Nanobody mutations against a Maricaulales serine kinase

The surface this nanobody covers is built mainly from helices and loops, with exposed methionines and leucines alongside charged side chains. It belongs to a serine kinase from Maricaulales, and the sequence shown may be a single domain of that protein.

Target sequence: MTKVARKVTICNARGLHARAAAKFVELAQGFDATIHVSRDGETVNADSIMELLMLAAAKGSVIGIESEGPDAERAADSLTELVEARFHEDE

Starting nanobody: QVQLVESGGGMVQPGGSLRLSCAASGFISDVDLMAWVRRAPGKGPEWVSTILWSGGKTYYADSVKGRFTISRDNAKNTLYLQMNSLKPEDTALYYCARNSGNYMGRGFNWLPYWGQGTQVTVSS

Backbone model:
Amino acid sequence: MTKVARKVTICNARGLHARAAAKFVELAQGFDATIHVSRDGETVNADSIMELLMLAAAKGSVIGIESEGPDAERAADSLTELVEARFHEDE
Amino acid sequence: QVQLVESGGGMVQPGGSLRLSCAASGFISDVDLMAWVRRAPGKGPEWVSTILWSGGKTYYADSVKGRFTISRDNAKNTLYLQMNSLKPEDTALYYCARNSGNYMGRGFNWLPYWGQGTQVTVSS
């Protein structure tokens, strides 16, 4: 079925910290898609905030977003946009 | 200074229930989340459940979904874990942990504040 992969660089000052990870998870859960996030060879489920936080993806880290399902492309695009928008943080 | 004190552990038979409590004290500002983490004999830490400060959204490890419920009482600064349908593999020292938003680290170093733990033992 539809399977999409994106790579995106963390660009907000604080990286994928608790508040940013919460926004990521909430956005991911809004799509009919199974989403996984990877960094440095570790792959975690995007609906587990604790697993995302354990990646410790600081500014400059490259993460992979894999999305599969009816909403796969929309989810991957929206999540990529969120990361590129610095999780809507001022820096 | 931040203090977390767990209680409510004990011995139960398989299929039983326990409710853990975590009393939080000390400085509290924008707490991003609180979590339950467990450590089985001879094993490393395993994340169990997380509750977000804002909005109270909850998250669970697959191994406990449907059986455990995390909750909090803000008036008492207390975190709870209701554990139902307990299995022998749930036997562990259960820790309450918390992040105040500024810490980042690999693995469980992401959680800088931990309690001393409360033992849960599930056996016949």

All structures here, and all verdicts on whether a mutation strengthens, weakens or maintains binding, come from computation rather than measurement. Residues are numbered sequentially along each chain, without an antibody numbering scheme. Each design mutates the baseline, meaning the best nanobody so far, and is compared with it.

Problem. In the nanobody's third binding loop, CDR3, F108 rests against target M50 and M54. What follows from F to W at position 108?

Solution. Predicted affinity rises, and W108 enters the baseline. The tryptophan contacts only target M54, but its broader ring may cover that methionine better.

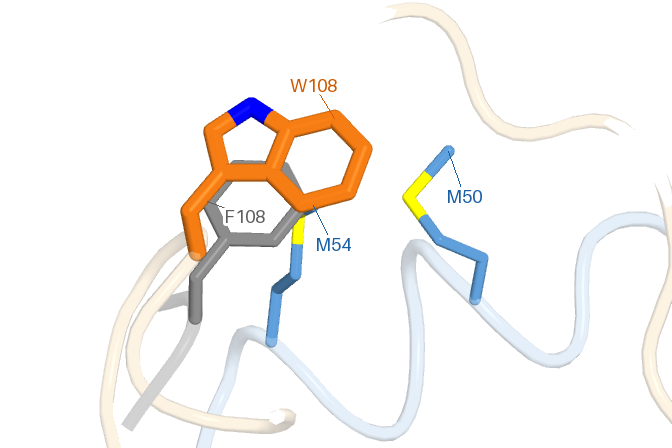
F to W at position 108 beside target M50 and M54, with the old side chain gray, the new one orange and target residues blue. Here and below, any dashes link polar atoms that lie close in one sampled model; only those that persist from model to model count as bonds in the text.

Problem. V31 in CDR1 grazes target R14 and R19, while S54 in CDR2 hydrogen bonds to that same R19. What happens with V to D at position 31 together with S to D at position 54?

Solution. The pair is expected to enhance affinity, and both are kept. D31 forms salt bridges with both target arginines, D54 forms one with R19, and nanobody L52 gains contact with target A18. Charge complementarity is the likely reason, though neither mutation can be credited alone.

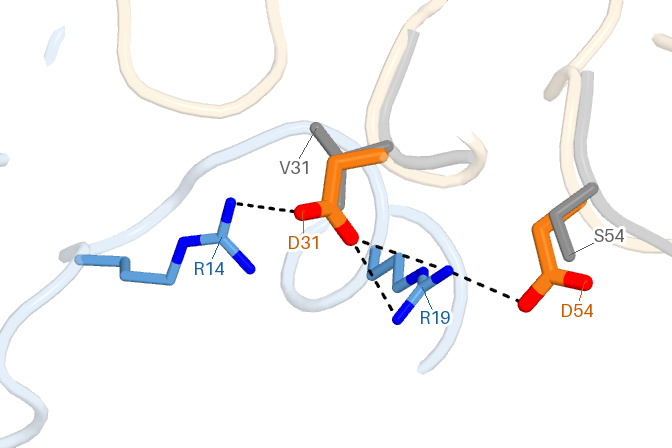
V to D at position 31 and S to D at position 54, with target R14 and R19.

Problem. Nanobody D54 now lies against target R19 and pairs with its charge. How does D to G at position 54 fare?

Solution. The mutation is predicted to be harmless, and the baseline keeps D54. Glycine hardly reaches the arginine, and nanobody L52 leaves target A18, so this salt bridge seems dispensable, perhaps because nanobody D31 also engages target R19.

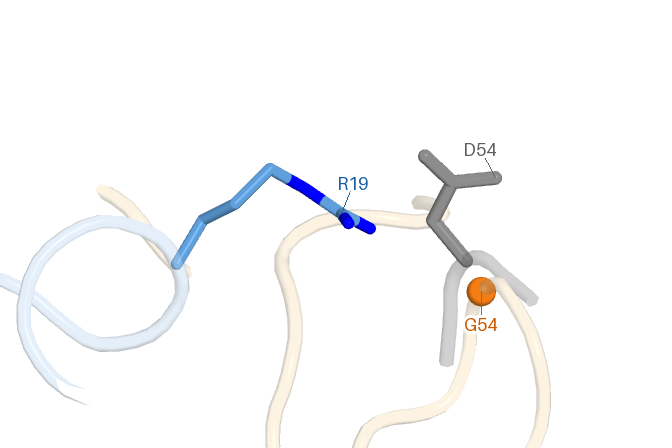
D to G at position 54, with target R19.

Problem. R106 in CDR3 forms a salt bridge with target D40 and touches A56, but sits near the target's positive R39. What about R to H at position 106?

Solution. Predicted affinity holds steady, and R106 stays. Histidine hydrogen bonds to target E42 instead, while nanobody M104 loses target L16. The new bond and relief from repulsion may offset the lost contacts.

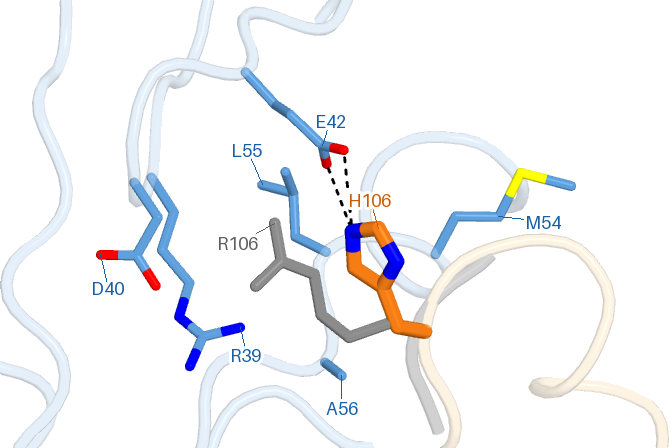
R to H at position 106, with target R39, D40, E42 and A56.

Problem. G55 in CDR2 has no consistent contact with the target. What does G to D at position 55 do?

Solution. It is predicted to stabilize the complex and is carried forward. D55 forms a salt bridge with target R19, while nanobody D30 and D31 lose their bonds to that arginine and L52 loses target A18. More negative charge around the arginine may matter more than any particular pairing.

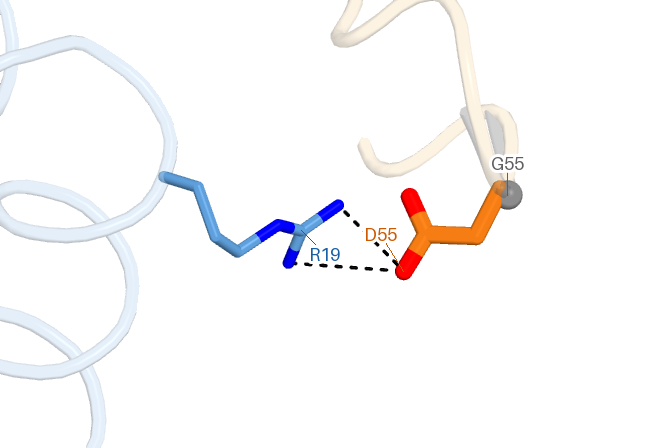
G to D at position 55, with target R19.

Problem. K57 in CDR2 makes a salt bridge with target E26. How does K to R at position 57 compare?

Solution. Predicted affinity falls, so lysine remains. Arginine keeps the bridge and also lies against the glutamate, so the contacts do not explain the loss.

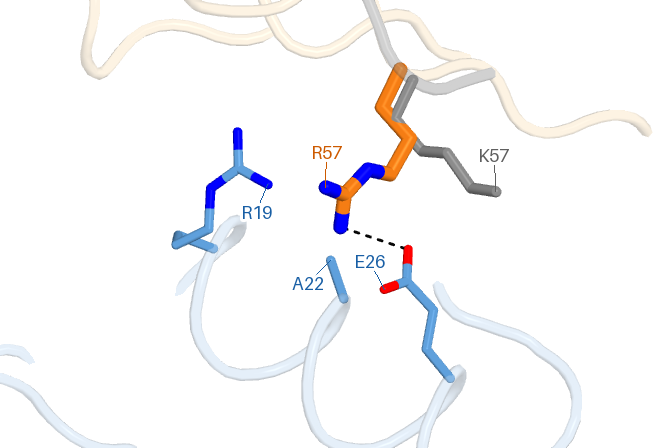
K to R at position 57, with target R19, A22 and E26.

Problem. Nanobody W108 rests on target M54. What comes of W to F at position 108 in the present baseline?

Solution. The reversal is expected to reduce affinity, and W108 stays. Phenylalanine still touches target M54, which again suggests that the larger ring covers it better.

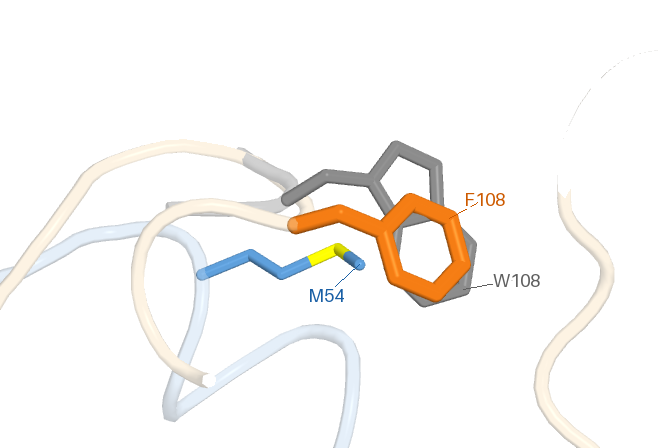
W to F at position 108, with target M54.

Problem. G105 in CDR3 only brushes target L53, M54 and A56. What is the effect of G to S at position 105?

Solution. Serine is predicted to be helpful and joins the baseline. It makes little contact itself, but nanobody R106 settles against target D40, and nanobody W110 gains a hydrogen bond to the backbone of target L53 while losing M50. The benefit may come through the shape of the loop.

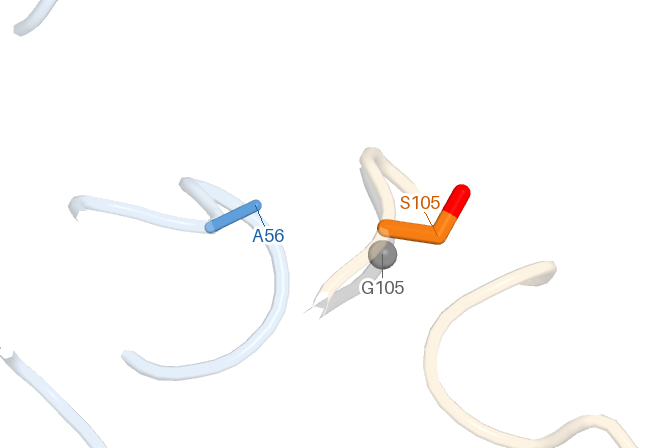
G to S at position 105, with target A56.

Problem. Besides making that backbone bond, nanobody W110 lies against target L53 and M54. Where does W to F at position 110 lead?

Solution. Expected affinity is about the same, leaving the baseline unchanged. Phenylalanine contacts target M50 and L53, and nanobody Y103 gains target H17, A18 and L53. These gains may balance losing the hydrogen bond and the contact between nanobody M104 and target A56.

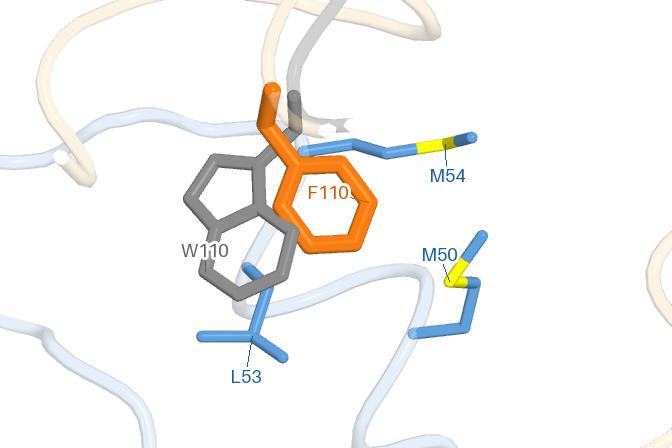
W to F at position 110, with target M50, L53 and M54.

Problem. Starting again from W110, which touches target L53 and M54, what about W to Y at position 110?

Solution. This mutation is expected to enhance affinity, and Y110 is adopted. Tyrosine contacts target M50 and L53, and nanobody N102 gains a hydrogen bond to target H17. Since phenylalanine reaches the same two residues, the hydroxyl may help indirectly.

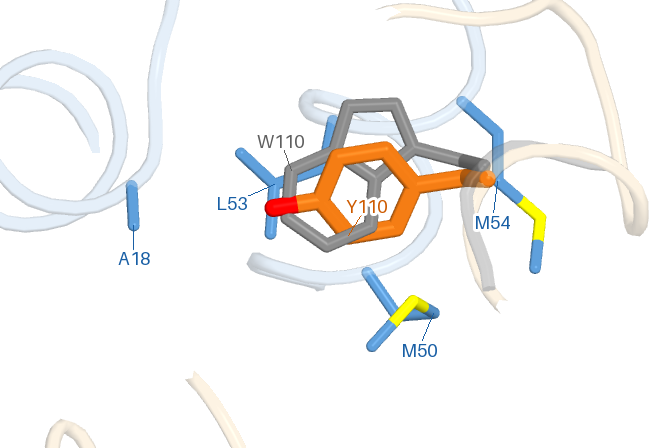
W to Y at position 110, with target A18, M50, L53 and M54.

Problem. Y59 in CDR2 lies across target A22, E26 and I49 and hydrogen bonds to the glutamate. How does Y to W at position 59 fare?

Solution. It is predicted to be harmful and is dropped. Tryptophan retains target A22 and I49 but loses E26, and its bulk may fit poorly against these helices.

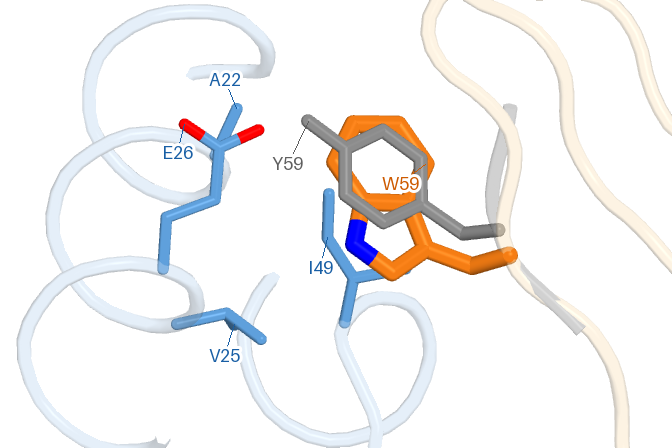
Y to W at position 59, with target A22, V25, E26 and I49.

Problem. G107 in CDR3 shares a backbone-to-backbone hydrogen bond with target M54. What happens with G to F at position 107?

Solution. Predicted affinity falls sharply, and glycine stays. No reliable bound arrangement emerges, so the reason is uncertain. Such a close backbone approach probably leaves no room for a ring, or requires glycine's flexibility.

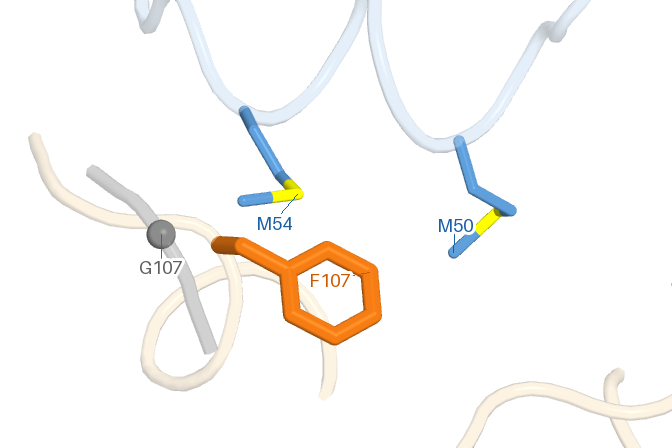
G to F at position 107, with target M50 and M54.

Problem. Nanobody S105 skims target L53, M54 and A56. What follows from S to R at position 105?

Solution. The exchange is predicted to be neutral, and S105 is retained. Arginine makes equally faint contact, suggesting that its side chain lies mostly outside the interface.

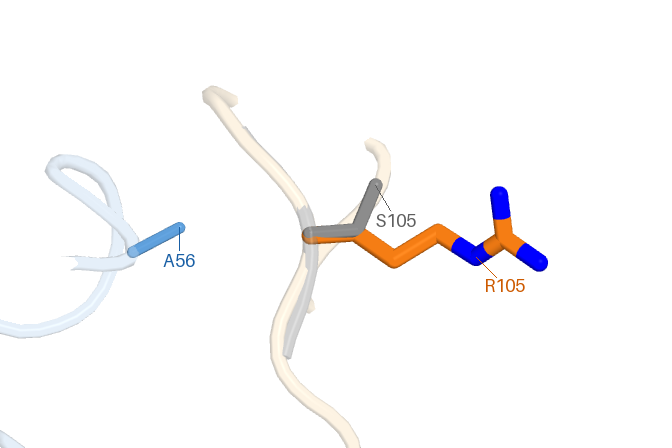
S to R at position 105, with target A56.

Problem. Nanobody Y110 sits against target M50 and L53. What does Y to Q at position 110 do?

Solution. Glutamine is predicted to destabilize the complex and is not kept. It holds target L53 but loses M50. Nanobody N102 also leaves target H17, although nanobody G101 gains a backbone hydrogen bond to target R14. A flexible polar side chain probably suits this greasy patch less than a ring does.

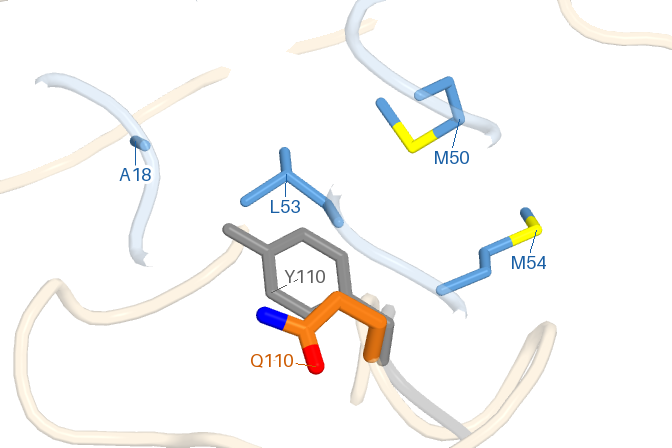
Y to Q at position 110, with target A18, M50, L53 and M54.

Problem. M104 in CDR3 nestles among target L16, A56, A57 and A58, while neighboring S105 makes only glancing contact. What comes of M to Y at position 104 with S to K at position 105?

Solution. Together they are expected to reduce affinity, and neither is adopted. Y104 finds no stable contact, K105 just grazes target A56, and nanobody Y59 and N102 lose interactions. Because position 105 tolerates arginine, losing methionine is the likelier cause, but this design does not isolate it.

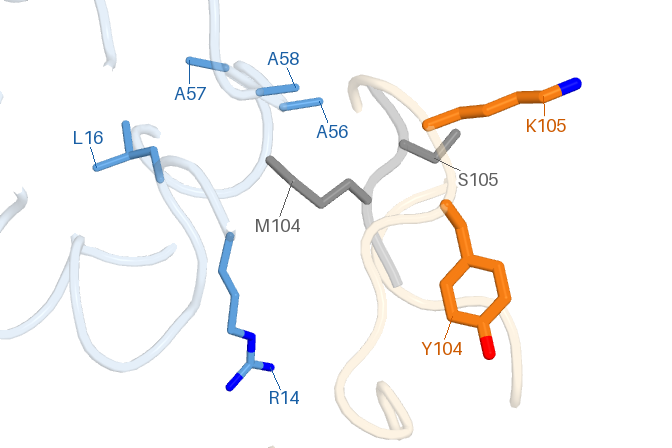
M to Y at position 104 and S to K at position 105, with target R14, L16, A56, A57 and A58.

Problem. Nanobody Y59 still touches target A22 and I49 and hydrogen bonds to E26. How does Y to M at position 59 compare?

Solution. Predicted affinity is essentially unchanged, and Y59 remains. Methionine contacts target A22, V25 and I49, while nanobody L33, W47 and L52 gain contacts. Its flexibility may allow packing that makes up for the lost bond, which rigid tryptophan apparently cannot achieve.

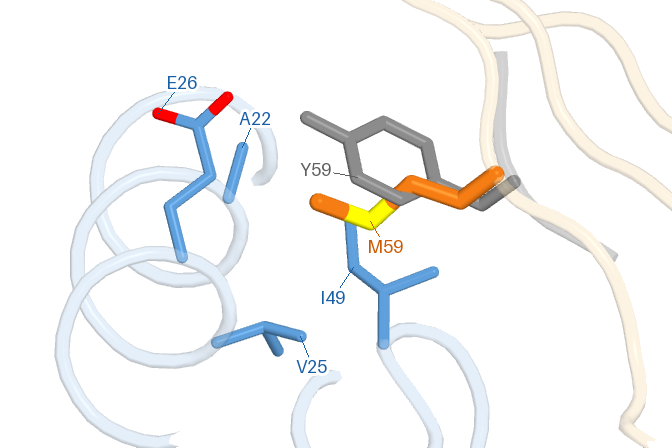
Y to M at position 59, with target A22, V25, E26 and I49.

Problem. With nanobody Y110 resting on target M50 and L53, what is the effect of Y to R at position 110?

Solution. Arginine is predicted to destabilize the complex greatly, so tyrosine stays. R110 touches target L53 and hydrogen bonds to its backbone but loses M50, and nanobody N102 parts from target H17. Placing a charge on this nonpolar surface likely costs more than the bond returns.

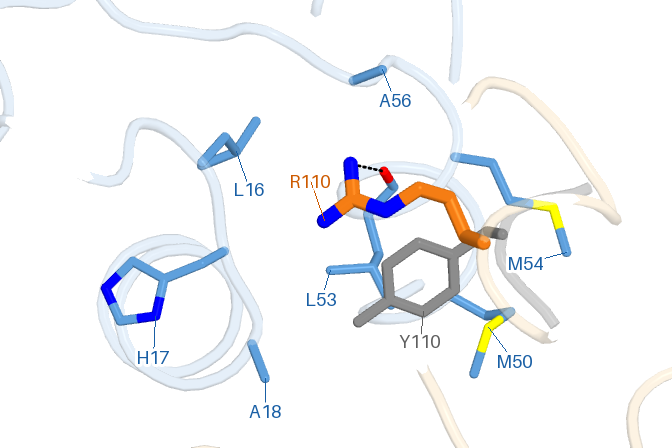
Y to R at position 110, with target H17, M50, L53 and their neighbors.

Problem. Nanobody R106 pairs with target D40 while close to target R39. What happens with R to L at position 106?

Solution. Predicted affinity drops, and R106 is kept. Leucine touches target L55 and A56 but gives up the salt bridge. Unlike histidine, it offers no polar bond in exchange, which may explain the difference.

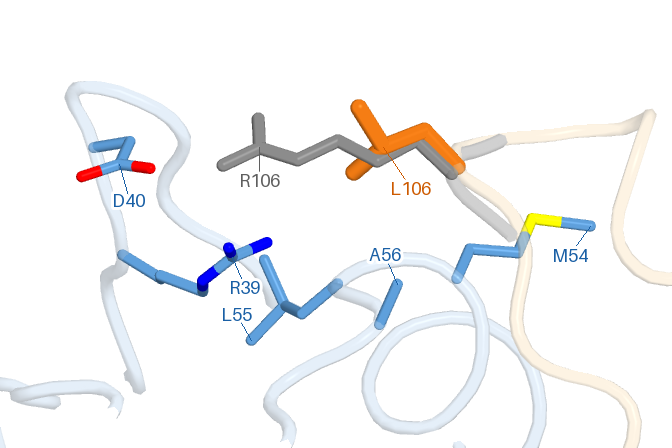
R to L at position 106, with target R39, D40, L55 and A56.

The best design overall carries D31, D54, D55, S105, W108 and Y110, and its predicted affinity is far above that of the starting nanobody.

Final nanobody: QVQLVESGGGMVQPGGSLRLSCAASGFISDDDLMAWVRRAPGKGPEWVSTILWDDGKTYYADSVKGRFTISRDNAKNTLYLQMNSLKPEDTALYYCARNSGNYMSRGWNYLPYWGQGTQVTVSS

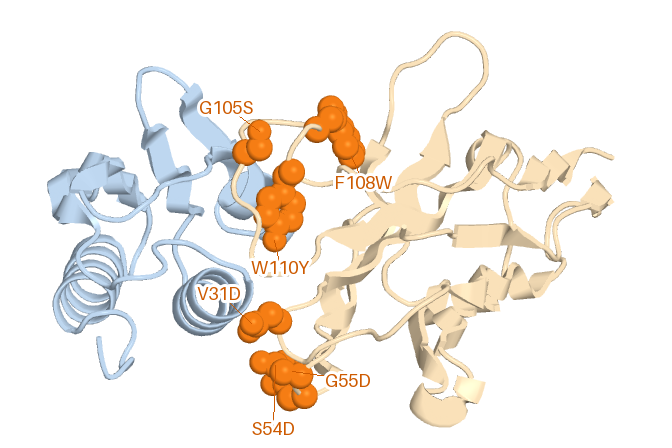
The final complex, with the target pale blue, the nanobody pale orange and side chains that differ from the start as orange spheres.

What, then, does this target want from a binder? Over its hydrophobic M50, L53 and M54, the predictions favor aromatic CDR3 side chains, with tryptophan at 108 and tyrosine at 110 the best of those tried, supported by nanobody W47 and L111. They favor glycine at 107 for the backbone bond and serine over glycine at 105. Methionine probably suits position 104, against target L16 and A56 to A58.

Around that core, the predictions favor acidic residues facing target R14 and R19. Nanobody D31 and D54 make those salt bridges in the final model, while D55 is favored despite having no lasting bridge. Position 106 appears to need a polar partner for the target's acidic residues, and nanobody N102 bonds to target H17. Near target E26, lysine is preferred at 57, and tyrosine or methionine at 59.

The predictions weigh most heavily against phenylalanine at 107 and arginine at 110. They also disfavor glutamine at 110, phenylalanine at 108, leucine at 106, tryptophan at 59, arginine at 57, and tyrosine at 104 combined with lysine at 105.